# Antibody Fv variants against a Roseateles tetratricopeptide repeat protein

The starting design is an antibody Fv that sits, mainly through its heavy-chain loops, across the helices and connecting loops of a tetratricopeptide repeat protein from Roseateles. All structures and binding outcomes here are computed, and none comes from an experiment.

Target sequence, possibly one domain of the protein: MEPGDYYMLGSLRMREAKLESAAQCFEHDIALASKTGTYYFLGSSAIRLADLMLRLNNPSRAKEVMALVDDETGEYIDGAGFRTKAVLLREAEEQLIHRPSAE

Starting design: VH: EVQLVQSGAEVKKPGESLKISCKGSGYNFLAHPLSWVRQMPGKGLEWMGFIAPFYGITNYAPSFQGQVTISADKSISTAYLQWSSLKASDTAMYYCARLKSKYDQKSFDSWGQGTLVTVSS VL: DIQMTQSPSSLSASVGDRVTITCRASQSVGSDLAWYQQKPGKAPKLLIYAASNLQSGVPSRFSGSGSGTDFTLTISSLQPEDFATYYCQQLYSTPWTFGQGTKVEIK

Backbone model:
């Protein structure tokens, strides 16, 4: 498996609504990029993982993963800007603000 | 502005331990691998390995695997190079360098000033 | 592991000369090759990335060419500040090996 292969597999698992499996794929892609130093898909996998963490009610993890996304780590594949780092951070903060306190 | 600031020169004896540091600033430390490069006196550059700080994943050149430890403290944007038992042959200049990897274009675009390590009886 | 062999190991040249340094990889590295300049007692400085792209702030007399296994760094008109040691490095696959260096000296 090369960097980007798990990104493609994770995207397939999202289309299949297998959210936890998709998250594992994006985590593996980031780990493989880290192991090889080949960061072409790093930003894309991080954005997808962050978006998925928001869908899974884990806004803290979403924020953590988005630390990997900046102007110097490459572009995410969406390219269009609809799910930019800024949008995902804002949504993560909104989830944290509206999260009920522990009982 | 990207800056890599290394710890000061060291004079050690064989068998002693040592940990030198490289502090990054002006960039996203978590998102860029940080490498260590050795230059023995009068010799060329040797890539020793890198750390990818987000997961703490390391990649060592085969000749340095098991000889040094590369680590990082994400909370202070600092990477480390460590020996458990120094040898005289460890006498060298040690540089840290960050990887700029945008798309598939990789380079060491920023370097620390170097840490001279002298190991002598 | 990919070995990088530079030629020549050293050269003497005069100010104004055109200088050519070559770097050969033991197997294809695509365009994942960088060139660095190092002066005595100083850290290396990036000159060229991705085989042919000039790093910001580097004078235009420096250029790089090649892909695959054969790469060239050219200094079109050597200046006094260009007397240094030059290194190529492949960043295609780990270990990210350097060439042995080319020392450019004043004639």
């Amino acid at each position: 498996m090369e960097p980007g292969d798990y990104y493609m597999l994770g995207s397939l698992r999202m289309r299949e609504a297998k959210l936890e499996s998709a998250a594992q794929c994006f985590e593996h892609d980031i780990a493989l990029a880290s192991k090889t130093g080949t960061y072409y898909f790093l930003g894309s996998s991080a954005i997808r993982l962050a978006d998925l963490m928001l869908r899974l009610n884990n806004p803290s993890r979403a924020k953590e993963v988005m630390a990997l996304v900046d102007d110097e780590t490459g572009e995410y594949i969406d390219g269009a800007g609809f799910r930019t780092k800024a949008v995902l951070l804002r949504e993560a903060e909104e989830q944290l603000i509206h999260r009920p306190s522990a009982e | 502005e990207v800056q890599l600031v290394q710890s000061g020169a060291e004079v050690k004896k064989p068998g002693e331990s040592l940990k030198i540091s490289c502090k990054g600033s002006g960039y996203n430390f978590l998102a860029h691998p940080l490498s260590w490069v050795r230059q023995m006196p009068g010799k060329g550059l040797e890539w020793m390995g890198f750390i990818a700080p987000f997961y703490g994943i390391t990649n060592y050149a085969p000749s340095f695997q098991g000889q040094v430890t590369i680590s990082a403290d994400k909370s202070i944007s600092t990477a480390y190079l460590q020996w458990s038992s120094l040898k005289a042959s460890d006498t060298a200049m040690y540089y840290c360098a960050r990887l700029k990897s945008k798309y598939d274009q990789k380079s060491f675009d920023s370097w620390g000033q170097g840490t001279l390590v002298t190991v002598s009886s | 592991d990919i070995q990088m062999t530079q030629s020549p190991s050293s050269l003497s040249a005069s100010v104004g000369d055109r200088v050519t340094i070559t770097c050969r990889a033991s197997q294809s590295v695509g365009s994942d090759l960088a060139w660095y300049q190092q002066k005595p007692g100083k850290a290396p400085k990036l000159l060229i990335y991705a085989a042919s792209n000039l790093q910001s702030g580097v004078p235009s007399r420096f250029s790089g060419s090649g892909s695959g296994t054969d790469f060239t760094l050219t200094i079109s008109s050597l200046q006094p500040e260009d007397f240094a040691t030059y290194y190529c490095q492949q960043l295609y696959s780990t270990p990210w090996t350097f060439g042995q260096g080319t020392k450019v000296e004043i004639k």

Numbering is sequential along each chain, without an antibody numbering scheme. In heavy-chain CDR-H2, F54 lies against target E64, V65 and L68, while Y55 hydrogen-bonds to target E27 and R61. Heavy-chain F50, A52, I57 and N59 gather around the helix end at target S34 to G37. CDR-H1 reaches target Y39, A67, L68 and D70, and CDR-H3 meets target Y39, Y40 and E72. The light chain touches target G37 through W96.

Each variant is built on, and compared with, the best design so far, called the parent sequence.

## 1. Heavy-chain N28Y and N59D

With heavy-chain N28Y and N59D, predicted affinity falls sharply. In the parent sequence, heavy-chain N28 in CDR-H1 hydrogen-bonds to target D70 and the backbone of A67, and heavy-chain N59 in CDR-H2 bonds to the target K35 backbone. The variant cannot be placed reliably on the target. Tyrosine has a much longer reach than asparagine, and aspartate lacks its donor group, so either could be responsible. Both are discarded.

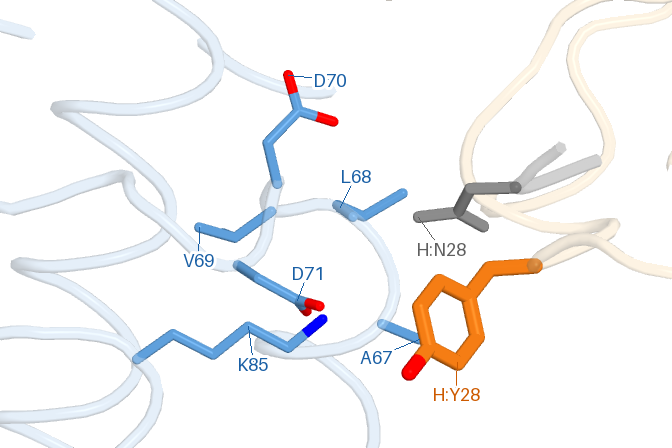
Heavy-chain N28Y near target A67, L68 and D70, with the old side chain gray, the new one orange and target residues blue. The close-ups each come from a single predicted structure, whose polar contacts are dashed; the discussion ignores those that don't recur across predictions.

## 2. Heavy-chain F54L and S101G

Heavy-chain F54L with S101G brings a steep fall in predicted affinity. Leucine offers less flat surface than the phenylalanine that covers target E64, V65 and L68, and glycine removes the CDR-H3 side chain beside target Y39. The binding mode becomes uncertain, and the two effects cannot be separated. The parent sequence stays.

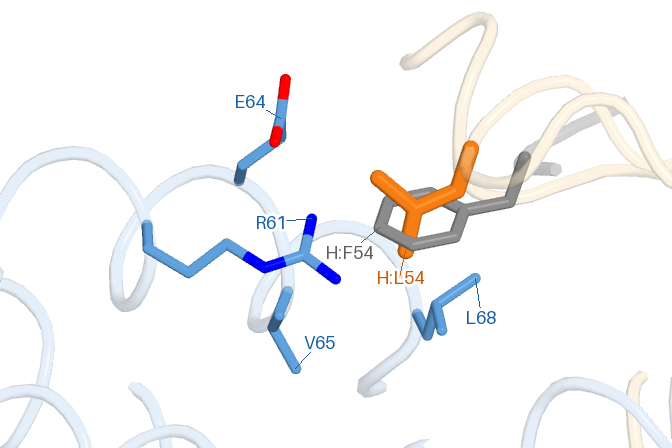
Heavy-chain F54L beside target R61, E64, V65 and L68.

## 3. Heavy-chain S101L

Predicted affinity falls with heavy-chain S101L alone. The serine rests against target Y39, and the leucine variant has no dependable modelled position. A larger side chain without a hydroxyl may suit this stretch of target loop poorly, and serine is retained.

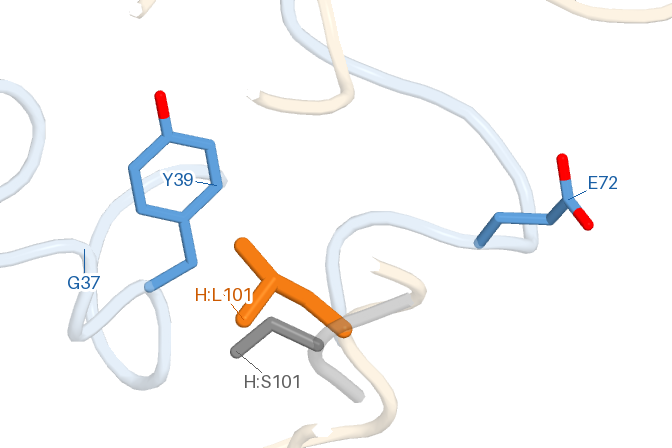
Heavy-chain S101L, laid onto the parent sequence's pose, with target G37, Y39 and E72.

## 4. Light-chain D32L and W96F

Light-chain D32L and W96F together raise predicted affinity. Light-chain position 32, in CDR-L1, has no consistent target contact before or after. In CDR-L3, light-chain W96 lies against target G37, whereas the smaller F96 only grazes target T36.

The gains appear in CDR-H3. Heavy-chain S101 now hydrogen-bonds to the backbone of target G37 and Y39, and heavy-chain Y103 forms a backbone-to-backbone bond with target Y39, although heavy-chain F50 loses touch with target S34. The smaller ring may let CDR-H3 settle closer, but removing the aspartate's charge could also help. Both substitutions enter the parent sequence.

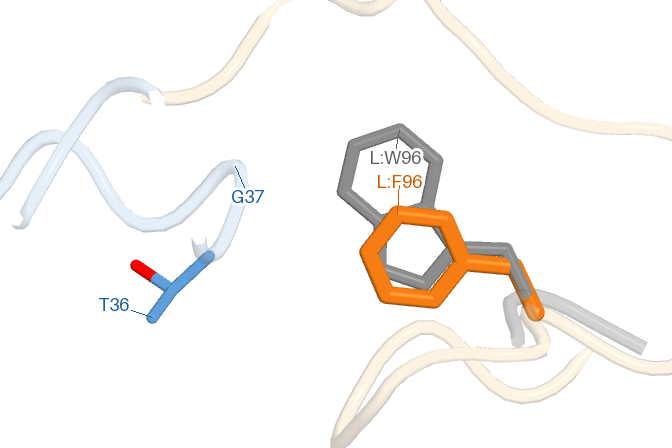
Light-chain W96F next to target T36 and G37.

## 5. Heavy-chain A52Y

Heavy-chain A52Y makes predicted affinity fall a long way. The alanine's methyl group sits against target S34, and with tyrosine there the complex has no clear arrangement. The likely cause is too little room for a ring between CDR-H2 and the helix. The substitution is dropped.

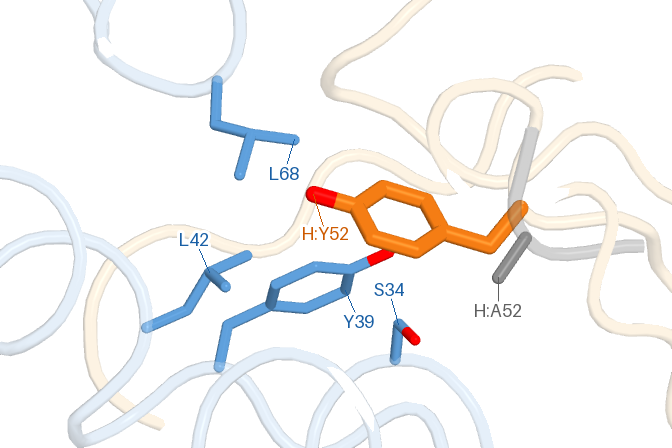
Heavy-chain A52Y among target S34, Y39, L42 and L68.

## 6. Heavy-chain F54V

Predicted affinity falls steeply with heavy-chain F54V. Valine keeps the contact with target L68 but no longer reaches E64 or V65. Heavy-chain F50 picks up target K35, while heavy-chain L99 leaves target G37 and heavy-chain Y103 loses its backbone bond to target Y39. A short, branched side chain seems unable to cover this helix face, and the loss may loosen CDR-H3 too. Phenylalanine stays.

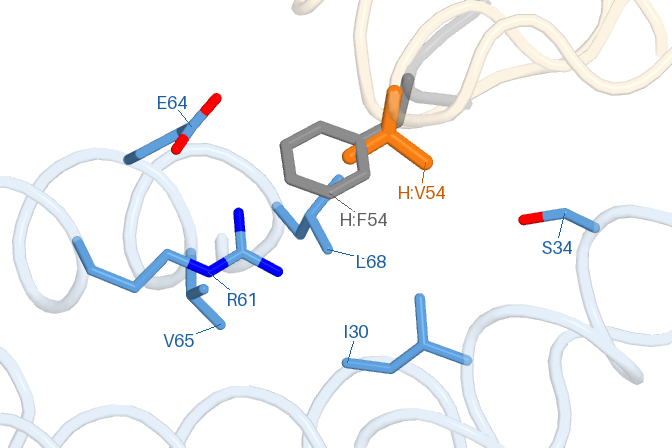
Heavy-chain F54V with target E64, V65, L68 and neighbouring residues.

## 7. Heavy-chain Y103R

Heavy-chain Y103R leaves predicted affinity about level. The tyrosine touches target Y40 and Y76 and shares a backbone bond with Y39, whereas arginine keeps only the Y40 contact. Its long chain and flat guanidinium group can lie against an aromatic ring, which may be enough here. With no gain, the parent sequence is unchanged.

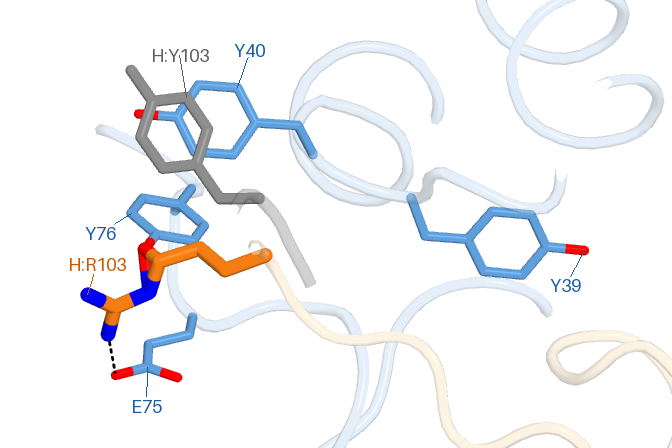
Heavy-chain Y103R near target Y39, Y40, E75 and Y76.

## 8. Heavy-chain N59F and Y103F

A large fall in predicted affinity follows heavy-chain N59F and Y103F, and the modelled placement is unreliable. Phenylalanine at heavy-chain 59 cannot make asparagine's hydrogen bond to the target K35 backbone. At heavy-chain 103 it removes only a hydroxyl from the ring beside target Y40 and Y76. Since that position tolerates arginine, N59F is the likelier cause, though it is not tested alone. Neither is kept.

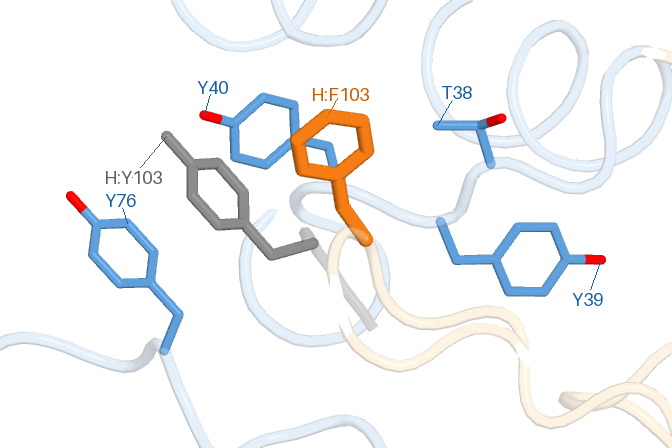
Heavy-chain Y103F beside target T38, Y39, Y40 and Y76.

## 9. Heavy-chain F54M

With heavy-chain F54M, predicted affinity again falls sharply. Methionine is hydrophobic and longer than valine, yet the variant finds no well-defined seat on the target. This suggests that the patch at target E64, V65 and L68 needs the broad, rigid face of a ring as well as nonpolar character. The parent sequence stands.

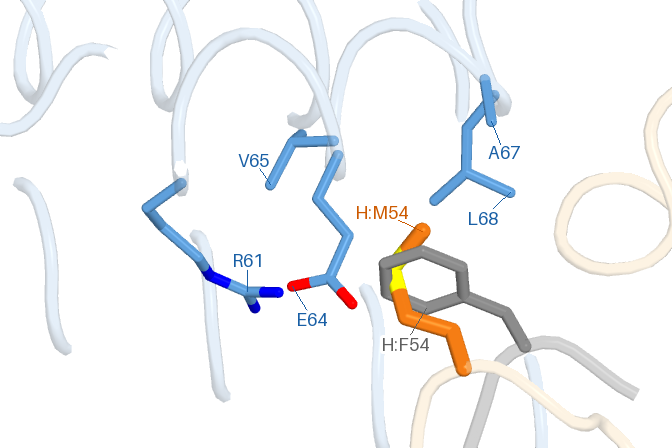
Heavy-chain F54M with target R61, E64, V65, A67 and L68.

## 10. Heavy-chain N28K and F54H

Pairing heavy-chain N28K with F54H sends predicted affinity far down. Lysine could in principle pair with target D70, but it replaces a compact amide that also bonds to the target A67 backbone. Histidine keeps a ring over target V65 and L68, though a smaller and more polar one. The pose is too uncertain to show which matters, and both are set aside.

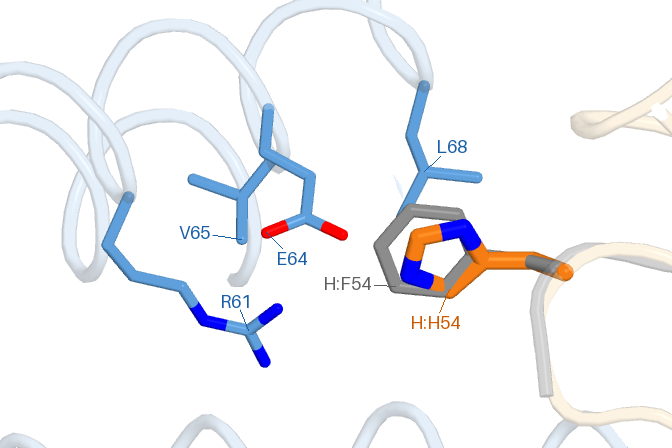
Heavy-chain F54H, laid onto the parent sequence's pose, with target R61, E64, V65 and L68.

## 11. Heavy-chain P33T and S101G

Heavy-chain P33T and S101G cause predicted affinity to fall markedly. Threonine in CDR-H1 preserves proline's contact with target Y39. Glycine, however, only brushes that residue and loses serine's bonds to the target G37 and Y39 backbone. Heavy-chain N28 also lets go of target D70, and heavy-chain H32 of target E72. The missing hydroxyl is a plausible cause, but both substitutions also make their loops more flexible. Neither carries forward.

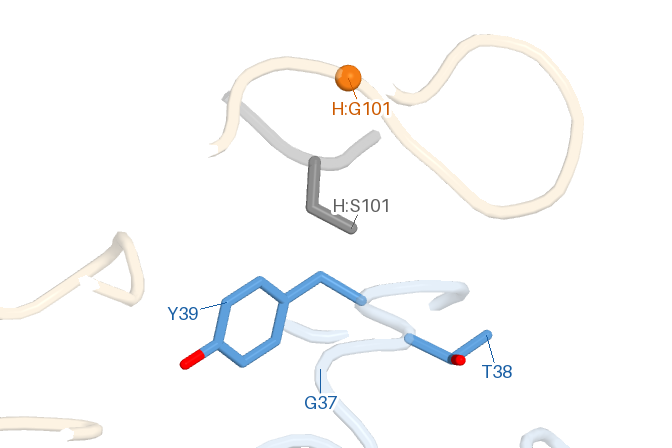
Heavy-chain S101G next to target G37, T38 and Y39.

## 12. Heavy-chain I57W

Predicted affinity falls heavily with heavy-chain I57W. Tryptophan touches target S34 and K35 just as isoleucine does, and the contact lost is elsewhere, between heavy-chain A31 and target L68. The bulky ring may tilt the Fv, but the contacts do not explain so large a fall. Isoleucine remains.

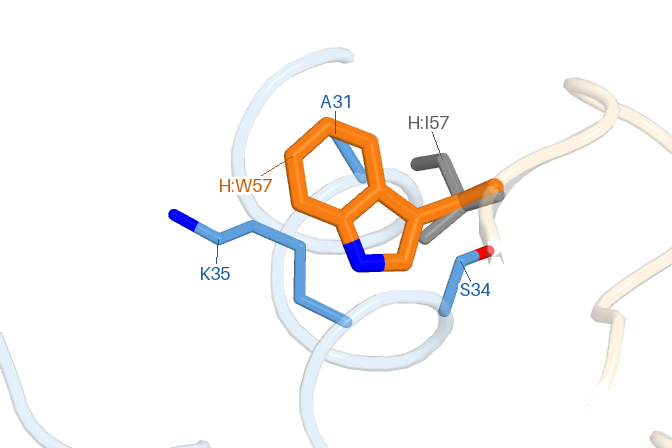
Heavy-chain I57W beside target A31, S34 and K35.

## 13. Heavy-chain A31G

Heavy-chain A31G lowers predicted affinity. Alanine rests on target L68, while glycine makes only glancing contact with target Y39, L42, A67 and L68. The contacts of heavy-chain N28 with target D70 and heavy-chain H32 with target E72 disappear as well. A small side chain here probably helps hold CDR-H1 in place, and glycine is not adopted.

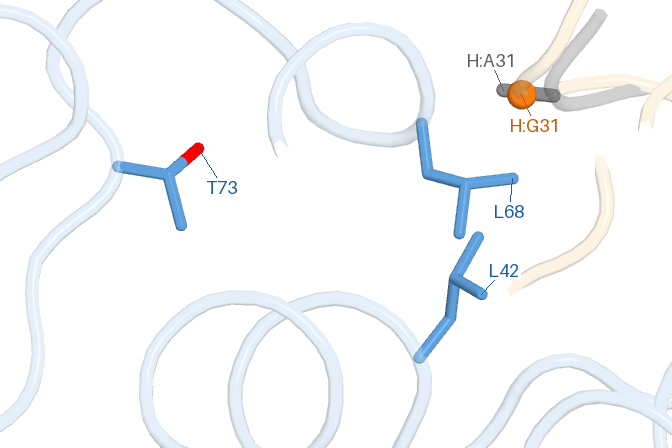
Heavy-chain A31G near target L42, L68 and T73.

## 14. Heavy-chain A52S

Predicted affinity rises with heavy-chain A52S. Serine keeps alanine's contact with target S34 and adds a hydrogen bond to that residue's backbone. The backbones of heavy-chain A31 and T58 gain bonds to target Y39 and K35 respectively, and heavy-chain F50 now touches target K35. A hydroxyl appears small enough for the space that tyrosine seems to overfill, and well placed to bond near the helix end. This variant becomes the parent sequence.

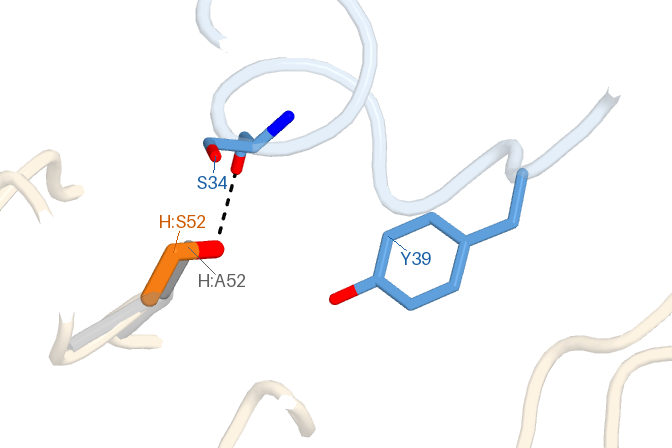
Heavy-chain A52S with target S34 and Y39.

## 15. Heavy-chain Y55I and S101V

For heavy-chain Y55I with S101V, predicted affinity falls. Isoleucine keeps tyrosine's contacts with target I30 and A31 but loses the hydrogen bonds to E27 and R61. Valine likewise stays against target Y39 while giving up serine's bonds to the target loop backbone.

New bonds link heavy-chain S52 to target Y39 and heavy-chain K106 to the target G37 backbone, but heavy-chain A31 loses its bond to target Y39 and heavy-chain I57 leaves target A31. Nonpolar contact apparently does not make up for the lost hydroxyls, though their separate shares are unknown. Both substitutions are dropped.

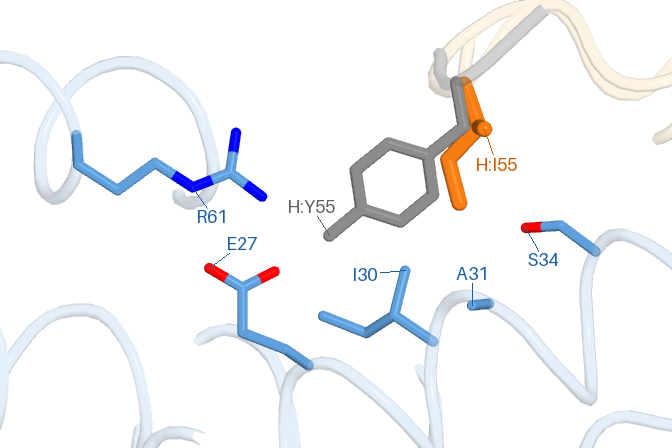
Heavy-chain Y55I among target E27, I30, A31, S34 and R61.

## 16. Heavy-chain F50Q and D104W

Heavy-chain F50Q and D104W produce a deep fall in predicted affinity. Glutamine replaces a ring spanning target K35, T36 and G37 with a flexible polar chain. Tryptophan replaces a CDR-H3 aspartate that hydrogen-bonds to target Y40. No trustworthy pose emerges, so lost coverage and added bulk both remain possible causes. The parent sequence is retained.

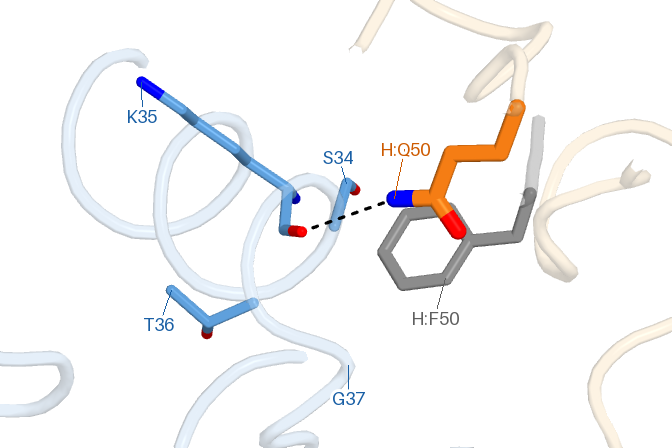
Heavy-chain F50Q beside target S34, K35, T36 and G37.

## 17. Heavy-chain A31S and D104Y

With heavy-chain A31S and D104Y, predicted affinity rises. Serine trades alanine's target L68 contact and backbone bond to target Y39 for a hydrogen bond to target D70. Tyrosine lies against target Y40, replacing aspartate's hydrogen bond with an aromatic contact.

Heavy-chain K102 gains a salt bridge to target D70, heavy-chain S52 bonds to target Y39, and heavy-chain K106 meets target T38. Heavy-chain H32 and R98 lose their contact and salt bridge with target E72, and heavy-chain Y55 leaves target A31. The shift toward target D70 and the removal of a negative charge near this acidic region may both help. Neither substitution is isolated, and both join the parent sequence.

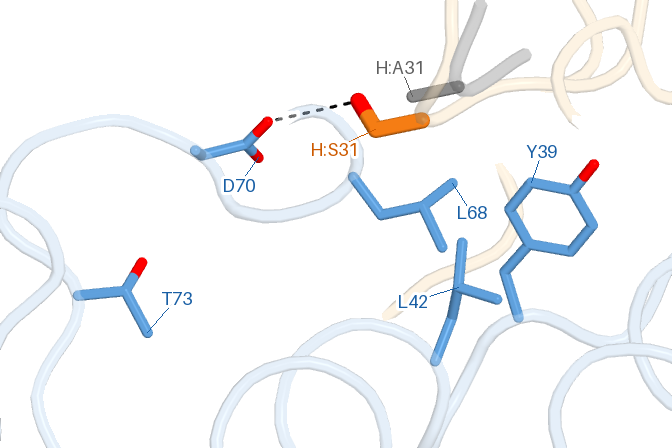
Heavy-chain A31S near target Y39, L42, L68, D70 and T73.

## 18. Heavy-chain S52Q and Y104F

Predicted affinity falls sharply with heavy-chain S52Q and Y104F, and the binding mode is unresolved. Glutamine is much longer than the serine that bonds to target S34 and Y39, while phenylalanine keeps a ring that could meet target Y40. Crowding at heavy-chain 52 would fit the earlier tyrosine result, but the lost hydroxyl at heavy-chain 104 may also count. Neither substitution is kept.

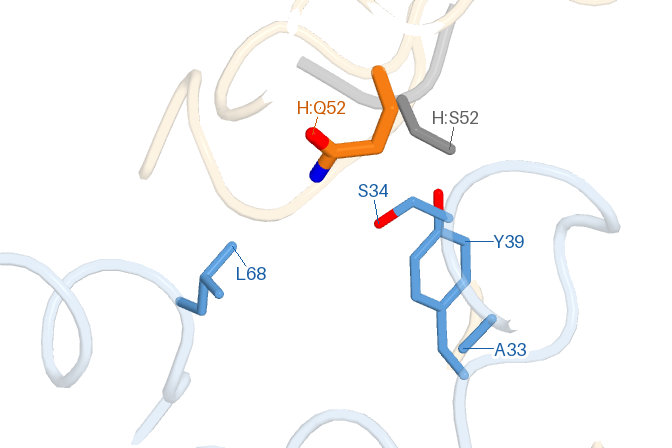
Heavy-chain S52Q with target A33, S34, Y39 and L68.

## The resulting design

The best design is variant 17, which carries heavy-chain A31S, A52S and D104Y with light-chain D32L and W96F. Its interface is modelled with confidence, and its predicted affinity is far above that of the starting design.

Final sequence: VH: EVQLVQSGAEVKKPGESLKISCKGSGYNFLSHPLSWVRQMPGKGLEWMGFISPFYGITNYAPSFQGQVTISADKSISTAYLQWSSLKASDTAMYYCARLKSKYYQKSFDSWGQGTLVTVSS VL: DIQMTQSPSSLSASVGDRVTITCRASQSVGSLLAWYQQKPGKAPKLLIYAASNLQSGVPSRFSGSGSGTDFTLTISSLQPEDFATYYCQQLYSTPFTFGQGTKVEIK

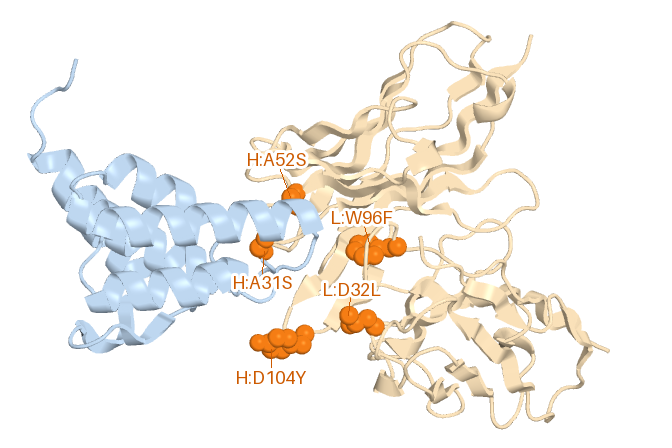
The whole final complex, with the target pale blue, the binder pale orange and side chains that differ from the start shown as orange spheres.

## What the target wants from a binder

The predictions favor phenylalanine at heavy-chain 54, covering target E64, V65 and L68. Valine and methionine each do much worse on their own. They also favor small side chains that can hydrogen-bond along target S34 to Y39, namely serine at heavy-chain 52 and 101. Keeping heavy-chain N59, F50 and Y55 looks prudent, although these are changed only in pairs.

Around target D70, the favored arrangement is polar and positive, with heavy-chain N28, S31 and K102. Target Y40 accepts an aromatic partner in heavy-chain Y104, while heavy-chain 103 tolerates arginine and the salt bridge to target E72 appears dispensable. Light-chain L32 and F96 are favored as a pair, probably for their effect on the heavy chain's fit.

The predictions argue against bulky side chains at heavy-chain 52, 57 and 101, glycine at heavy-chain 31, and nonpolar replacements for residues that hydrogen-bond to the target backbone.